Biochemist: How does an antibody grip a helix and an exposed strand edge, where small greasy patches lie among polar groups that must give up water to bind? That is the problem on this copper chaperone from Lactobacillales.

The target sequence: MKKTYQIEGMKCEGCAKTVQETLAQVVGVTEVTVDLNEKTATVTGDATGQALTAALKDTPYRLLSI

The starting antibody Fv: VH: QVQLVQSGAEVKKPGSSVKVSCKASGGSITSFPISWVRQAPGQGLEWMGWISPFLGNTNYAQKFQGRVIITADESSNTAYMELNSLKSEDTAVYYCAKRGRYQIGKFTTSPIYAFDIWGQGTMVTVSS VL: DIVLTQTPLSLPVSLGDQASISCRSSQSLVDSDGITLLHWYLQKPGQSPKLLIYKTSDRFSGVPDRFSGSGSGTDFTLKISRVEAEDLGVYFCSQGTQSYRATFGAGTKLELK

Co-folded model of the target and the binder:
Amino acid sequence: MKKTYQIEGMKCEGCAKTVQETLAQVVGVTEVTVDLNEKTATVTGDATGQALTAALKDTPYRLLSI
Amino acid sequence: QVQLVQSGAEVKKPGSSVKVSCKASGGSITSFPISWVRQAPGQGLEWMGWISPFLGNTNYAQKFQGRVIITADESSNTAYMELNSLKSEDTAVYYCAKRGRYQIGKFTTSPIYAFDIWGQGTMVTVSS
Amino acid sequence: DIVLTQTPLSLPVSLGDQASISCRSSQSLVDSDGITLLHWYLQKPGQSPKLLIYKTSDRFSGVPDRFSGSGSGTDFTLKISRVEAEDLGVYFCSQGTQSYRATFGAGTKLELK
């Protein structure tokens, strides 16, 4: 499955890298693509939006459902 | 270019514990999960468990549940595997390893799914 | 739990021979995205395992094209078209998914007869 999420708080390339690396560690995630201009992350695999949200809980970034 | 360097060989008595270290260089351990795999002399490879250092999640093979503790210390960039209640059958080389990911352009990371980087191995001998 | 069964356990060869190693899985290794997650490693004496083939047929960086992997679902093959001395050692098949678990076959020792 492939889903795109809006990411609040992601403003720079360092932010994008942190989001990418954090989401890539979630069980069930395969490919992660971050679009800094659109403020999105596109995730493939079996991870739920809830698991991805939990992974970002200790970061300044928030995953928003679209 | 991530490298994983492990602590030196150890000789242990039955019933004791061992803690093997795995220091990362060329990258932060918070950027990738670390797995531990062992190999008894003349035998095959046996997966023991995994830690995601940033997320703090661990998962252990059922055979080792209750005896293995995998931890990580971000400040020293080091993962650890502790095996308790050692028996002679725990005599093995212990490896840390990471699964590969590759970068496509600036913002896409994709998995290799396989272990691309292995530590050099740590021999643990359990004898009376 | 997934069981990987390798055959043969020992494969004596002469240099220049073609070698073929089989790995059978107790369950399908195709993930939800249609990707088949069977990998091959070579362990030379005194060394850590090294990745040869991932995702059934993709050669890892620096691996010579005399190595090829194939298979589907549960039945997988590693072929070496012309064995060289540097190819001797123990070959392991392994399954690994986007989950954090892994299992390994028992190994096939490629050795000179």

Structural biologist: Every structure and binding effect we discuss is predicted by computation, not measured. Numbering is sequential along each chain; antibody residues carry VH or VL, and unlabelled ones are the target's. Initially, CDR-H3 pairs with the strand at Val32 and Val34, CDR-H1 and CDR-H2 meet the helix around Gln25, and VL lies near Val27 and Asp46.

Biochemist: The first step makes VH Ser31 to Ala, Pro33 to Leu, Phe54 to Asn and Phe107 to Tyr. How does it fare?

Structural biologist: It ranks worse. The complex cannot be placed reliably, so the new contacts are unknown. Beforehand, VH Phe54 rests against Thr22 and Thr59, and VH Phe107 against Glu13, Ala16 and Val34.

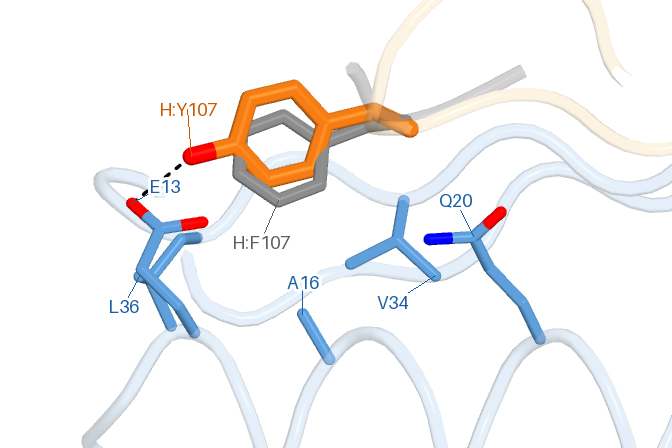
VH Phe107 to Tyr near Glu13, Ala16 and Val34, with the old side chain gray, the new orange and the target's residues blue. In every panel, a dashed line is a polar contact in that particular model; the text follows the consensus of the predictions, so the two can differ.

Biochemist: What about VH Thr109 to Val, with VL Asp31 to His?

Structural biologist: That ranks far better and becomes the running best. VH Val109 keeps the backbone pairing with Val32 and lies against Gln20 with no hydroxyl to bury. In CDR-L1, VL His31 hydrogen-bonds to Asp46, where aspartate had no lasting contact and may have been repelled. Either substitution could be responsible.

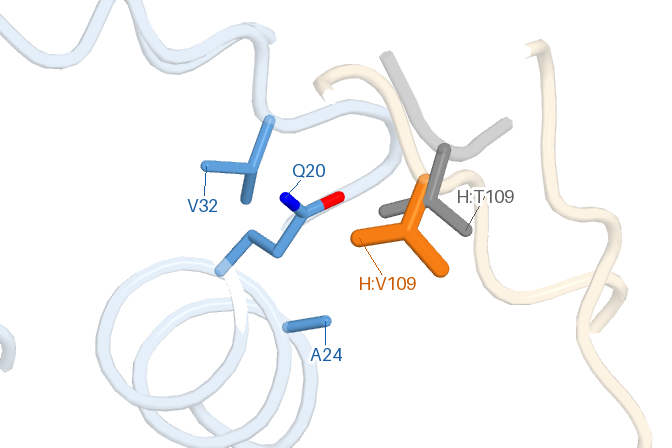
VH Thr109 to Val beside Gln20, Ala24 and Val32.

Biochemist: And VH Arg99 to Lys with Arg101 to Ser, both in CDR-H3?

Structural biologist: The pair ranks far worse. Lysine loses arginine's hydrogen bond to the Ala24 backbone, and serine reduces a salt bridge with Glu21 to a hydrogen bond. Bonds to Gln25 also vanish, suggesting a loosened hold on the helix.

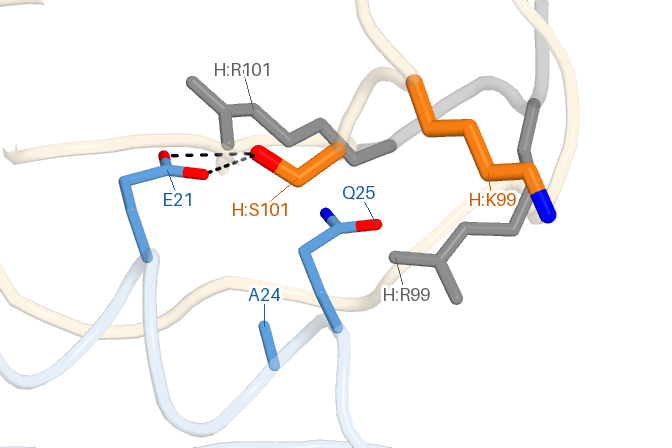
VH Arg99 to Lys and Arg101 to Ser near Glu21, Ala24 and Gln25.

Biochemist: VH Thr30 to Ser, with VL Leu37 to Phe?

Structural biologist: This ranks better, and both carry forward. VH Ser30 preserves the backbone hydrogen bond to Gln25. VL Phe37 reaches the target's Thr30, which leucine did not steadily touch, so the ring plausibly fills a gap.

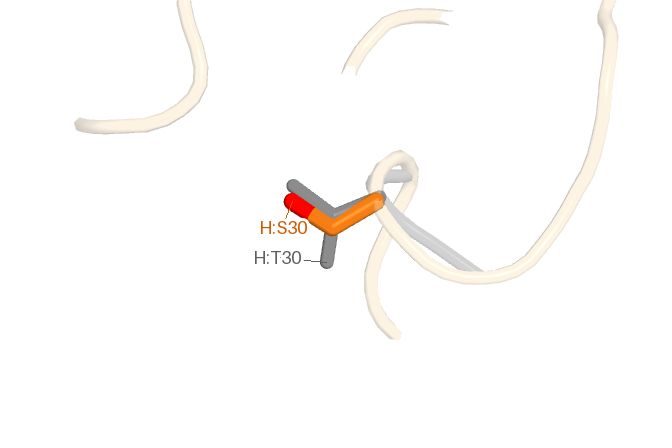
A close view of VH Thr30 to Ser.

Biochemist: VH Arg101 to His, with VL Ser32 to Arg?

Structural biologist: It ranks about the same, so the running best stays. The salt bridge to Glu21 goes, while VL Arg32 turns serine's hydrogen bond with Asp46 into a salt bridge. The changes may cancel, or both matter little.

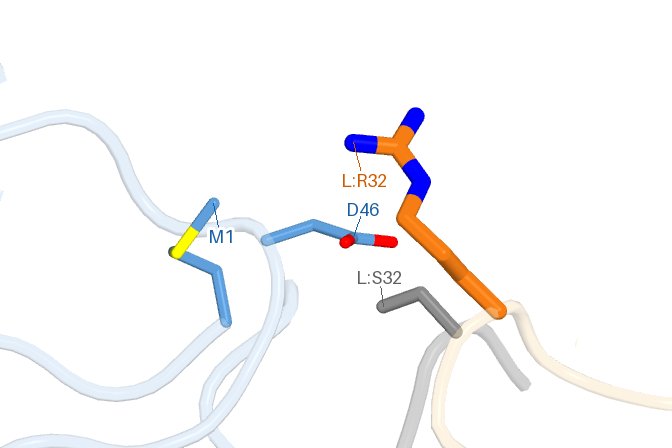
VL Ser32 to Arg beside Met1 and Asp46.

Biochemist: What of VH Phe107 to Asn and Pro111 to Phe?

Structural biologist: Together they rank far worse. Asparagine adds hydrogen bonding but abandons the ring's packing against Glu13, Ala16 and Leu36. VH Phe111 gains a backbone bond to Thr30 yet stops packing against it. Hydrogen bonds apparently cannot repay the lost cover.

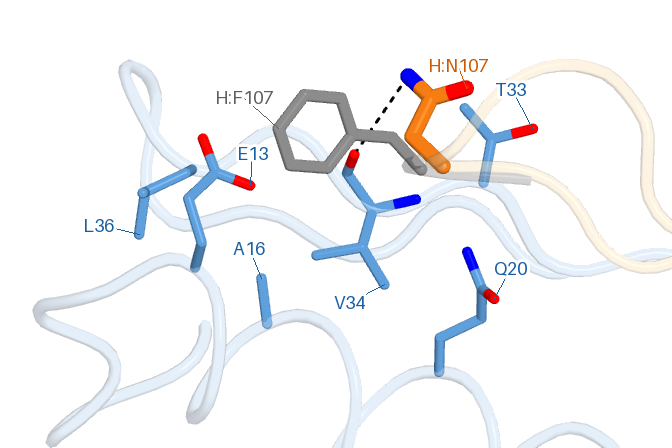
VH Phe107 to Asn among Glu13, Ala16, Val34 and Leu36.

Biochemist: VH Ser31 to Thr, with Leu55 to Pro?

Structural biologist: They rank far worse. In CDR-H2, leucine nestles among Gln25, Val26 and Ala55, whereas proline only grazes Asp58 and may distort the loop. VH Thr31 gains a backbone bond to Gln25, but VH Ser30 and Ser52 lose their bonds to it.

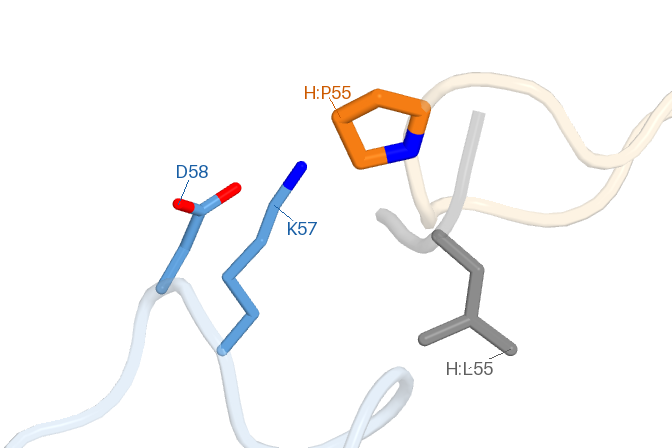
VH Leu55 to Pro near Lys57 and Asp58, with the old binder overlaid on the new pose.

Biochemist: VH Phe107 to His, with VL Asp33 to Phe?

Structural biologist: That design ranks far worse. Histidine hydrogen-bonds to Glu13 but leaves Ala16 and Leu36. VL Phe33 leans on Gly45 and cannot replace aspartate's bonds to Thr30 and the Met1 and Gly45 backbones. Each seems mismatched in polarity.

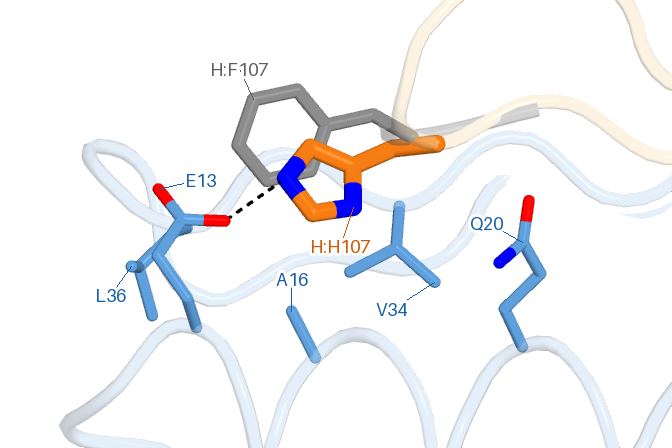
VH Phe107 to His near Glu13, Ala16, Val34 and Leu36.

Biochemist: VH Pro111 to Gln, with VL Ser32 to Lys?

Structural biologist: The result ranks far worse. Glutamine trades packing against Ala24 for a bond to its backbone, and lysine scarcely reaches serine's partner, Asp46. Bonds to Gln25 disappear, and VL Asp33 comes close to Asp46, probably adding repulsion.

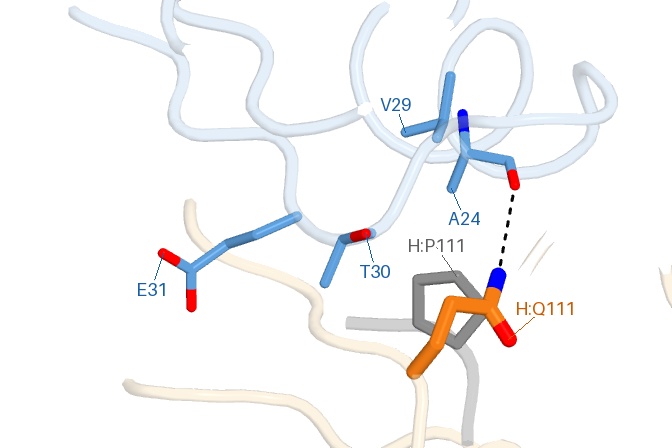
VH Pro111 to Gln beside Ala24, Val29 and Thr30.

Biochemist: Now VH Leu55 to Thr and Val109 to Thr, with VL Phe37 to Leu and Ser99 to Ala?

Structural biologist: This set ranks far worse, and no dependable binding geometry emerges. It replaces nonpolar side chains that met Val26, Gln20 and Thr30, but the damage cannot be apportioned.

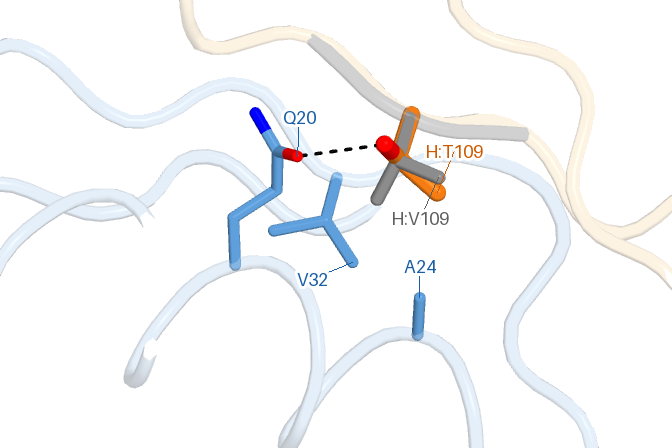
VH Val109 to Thr near Gln20, Ala24 and Val32.

Biochemist: VH Ser52 to Arg, with VL Tyr100 to Phe?

Structural biologist: It ranks far worse, and the antibody shifts. Arginine finds Thr22 and Asp58 instead of serine's Gln25, perhaps being too long for the original fit. In CDR-L3, phenylalanine loses tyrosine's bond to the Gln25 backbone and its contact with Val27.

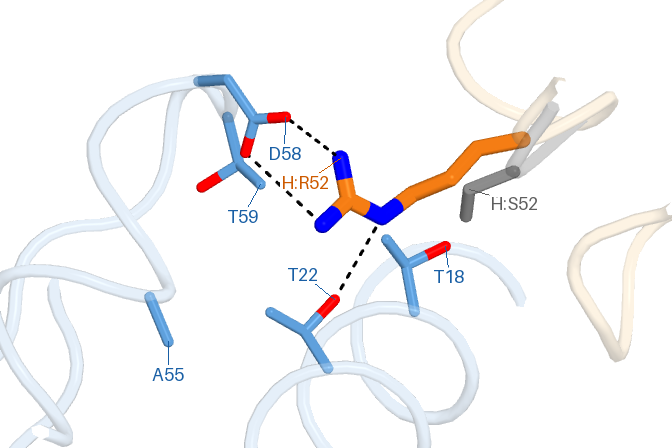
VH Ser52 to Arg near Thr22 and Asp58, with the old binder overlaid on the new pose.

Biochemist: VH Arg101 to Pro, with VL Ile35 to Pro?

Structural biologist: The prolines rank far worse. Neither holds the target, where arginine paired with Glu21 and isoleucine brushed Thr30. VH Gln103 and Lys106 also release Gln20, so the constrained backbone may reshape CDR-H3.

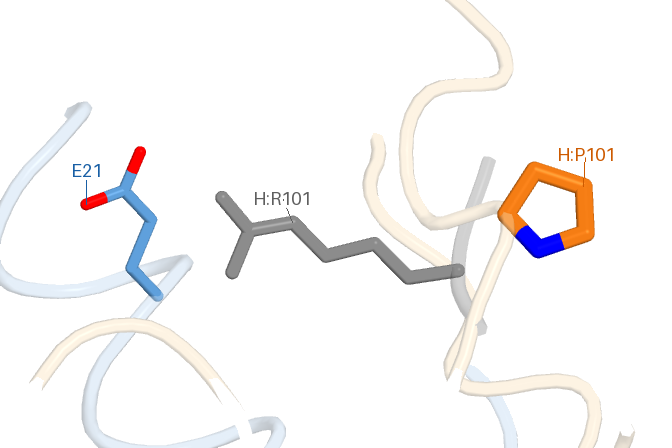
VH Arg101 to Pro beside Glu21.

Biochemist: VH Phe54 to Leu, Tyr102 to Lys and Pro111 to Leu, with VL Thr56 to Val?

Structural biologist: This combination ranks better and becomes the running best. VH Leu111 adds Val29 to proline's packing against Ala24 and Thr30, and its backbone can donate a hydrogen bond to Thr30, as proline's cannot. The phenylalanine and glutamine variants bond there too, so leucine's fit may matter more. VH Leu54 keeps Thr22 and exchanges Thr59 for Gln25. The other two make no lasting contact, and none is tested alone.

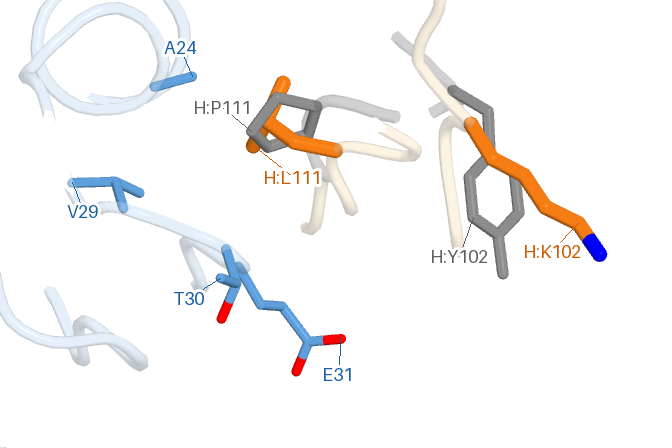
VH Pro111 to Leu and Tyr102 to Lys, with Ala24, Val29 and Thr30.

Biochemist: VH Ser30 to His, with Phe107 to Tyr?

Structural biologist: These rank worse. Histidine retains the backbone bond to Gln25, and tyrosine keeps the ring's packing while bonding to Glu13. A backbone bond to Gln20 passes from VH Thr108 to VH Tyr107. The contacts don't explain the drop.

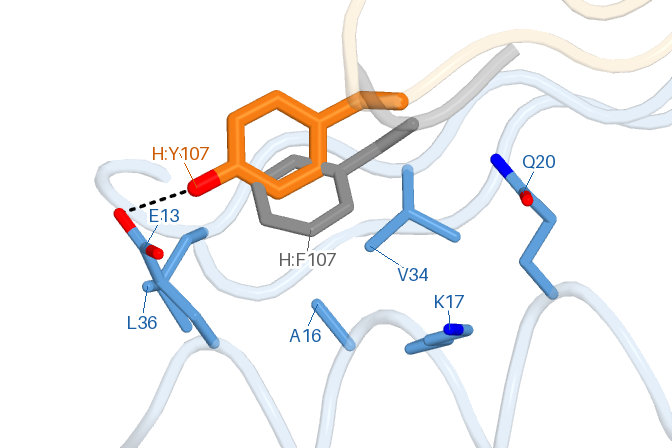
VH Phe107 to Tyr near Glu13, Ala16, Gln20 and Val34.

Biochemist: VH Pro33 to Thr, Phe107 to Leu, Thr108 to Phe and Tyr113 to Phe?

Structural biologist: That ranks far worse. Removing hydroxyls costs VH Thr108's bond to Thr33 and VH Tyr113's to the Val29 backbone, possibly leaving those partners unsatisfied. Leucine slides from Glu13 toward Lys17, and threonine hardly meets Gln25, where proline rested.

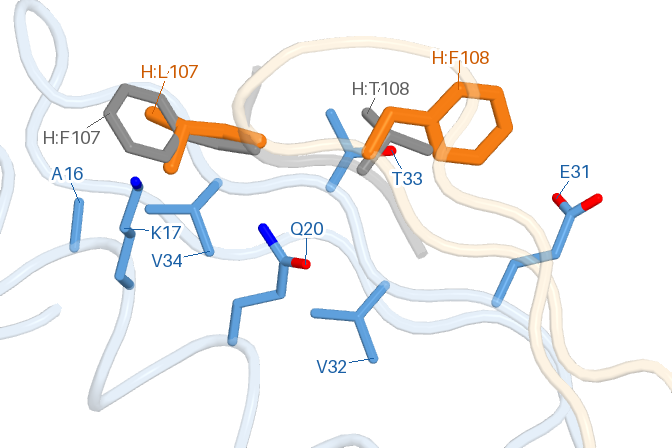
VH Phe107 to Leu and Thr108 to Phe near Ala16, Lys17, Thr33 and Val34.

Biochemist: VH Gln103 to Asn, with Phe107 to Met?

Structural biologist: The pair ranks worse. Asparagine, a carbon shorter, loses the bond to Gln20. Methionine keeps Val34 but leaves Glu13 and Ala16, and VH Lys106 loses its salt bridge to Glu13. Reach and ring shape may both count.

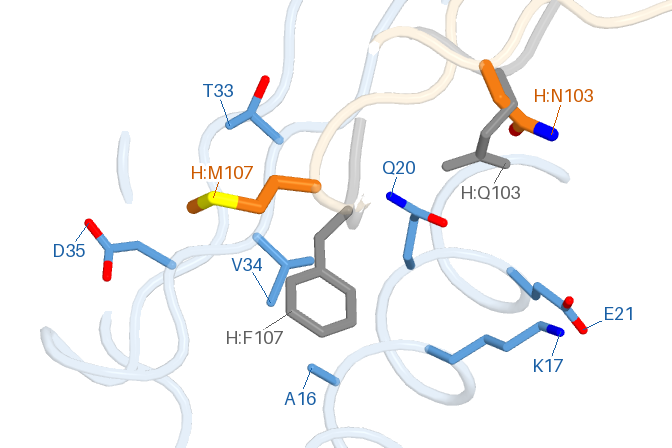
VH Phe107 to Met and Gln103 to Asn near Ala16, Gln20 and Val34.

Biochemist: VH Pro33 to Thr, Gln103 to His, Phe107 to Leu and Tyr113 to Asn?

Structural biologist: They rank far worse. Threonine and histidine only skim their predecessors' partners, Gln25 and Gln20. Leucine holds by backbone bonds alone, and asparagine leaves Val29 and Thr30. Strand pairing apparently needs side-chain support.

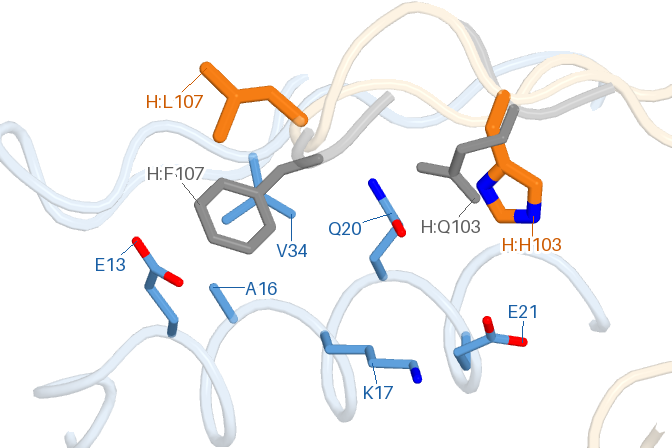
VH Phe107 to Leu and Gln103 to His near Glu13, Ala16, Gln20 and Val34.

Biochemist: VH Arg101 to Asn, with Val109 to Thr?

Structural biologist: It ranks worse. Arginine by now only grazes Glu21, and asparagine holds nothing. Threonine hydrogen-bonds to Gln20, but VH Gln103 and Thr108 stop doing so; its hydroxyl may compete where valine simply packs.

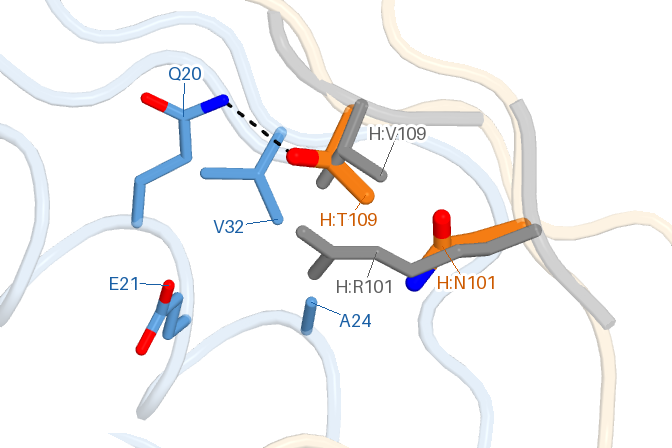
VH Val109 to Thr and Arg101 to Asn near Gln20, Glu21 and Val32.

Biochemist: Which design comes out on top?

Structural biologist: The one carrying VH Ser30, Leu54, Lys102, Val109 and Leu111, with VL His31, Phe37 and Val56. It ranks far better than the start, with a confidently predicted interface.

Its sequence: VH: QVQLVQSGAEVKKPGSSVKVSCKASGGSISSFPISWVRQAPGQGLEWMGWISPLLGNTNYAQKFQGRVIITADESSNTAYMELNSLKSEDTAVYYCAKRGRKQIGKFTVSLIYAFDIWGQGTMVTVSS VL: DIVLTQTPLSLPVSLGDQASISCRSSQSLVHSDGITFLHWYLQKPGQSPKLLIYKVSDRFSGVPDRFSGSGSGTDFTLKISRVEAEDLGVYFCSQGTQSYRATFGAGTKLELK

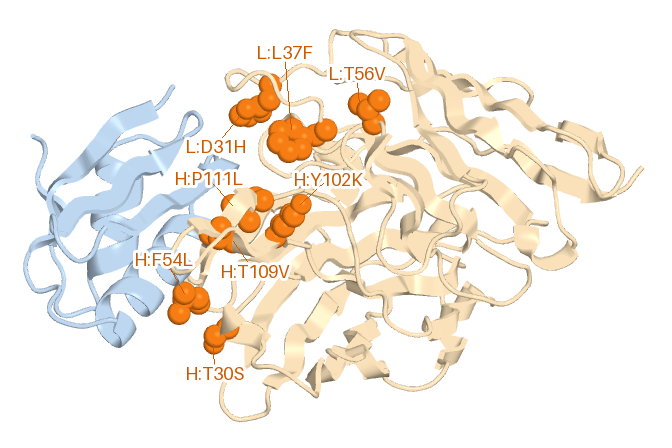
The final complex, with the target pale blue, the binder pale orange and side chains that differ from the start as orange spheres.

Biochemist: So what does this target want?

Structural biologist: The predictions favor CDR-H3 pairing with the strand at Thr30, Val32 and Val34, backed by nonpolar side chains: phenylalanine at VH 107, valine at VH 109 and leucine at VH 111. VH Leu55 covers Val26 and Ala55, and VL Phe37 covers Thr30.

Around them, they favor polar groups of the right reach: VH Ser52 for Gln25, VH Arg99 for the Ala24 backbone, VH Gln103 for Gln20, VH Thr108 for Thr33, VH Tyr113 for the Val29 backbone and VL Asp33 for Thr30.

They disfavor new prolines in these loops, bulk at VH 52, and trading close packing for extra hydrogen bonds. Since substitutions always come in groups, each single-position preference remains an inference.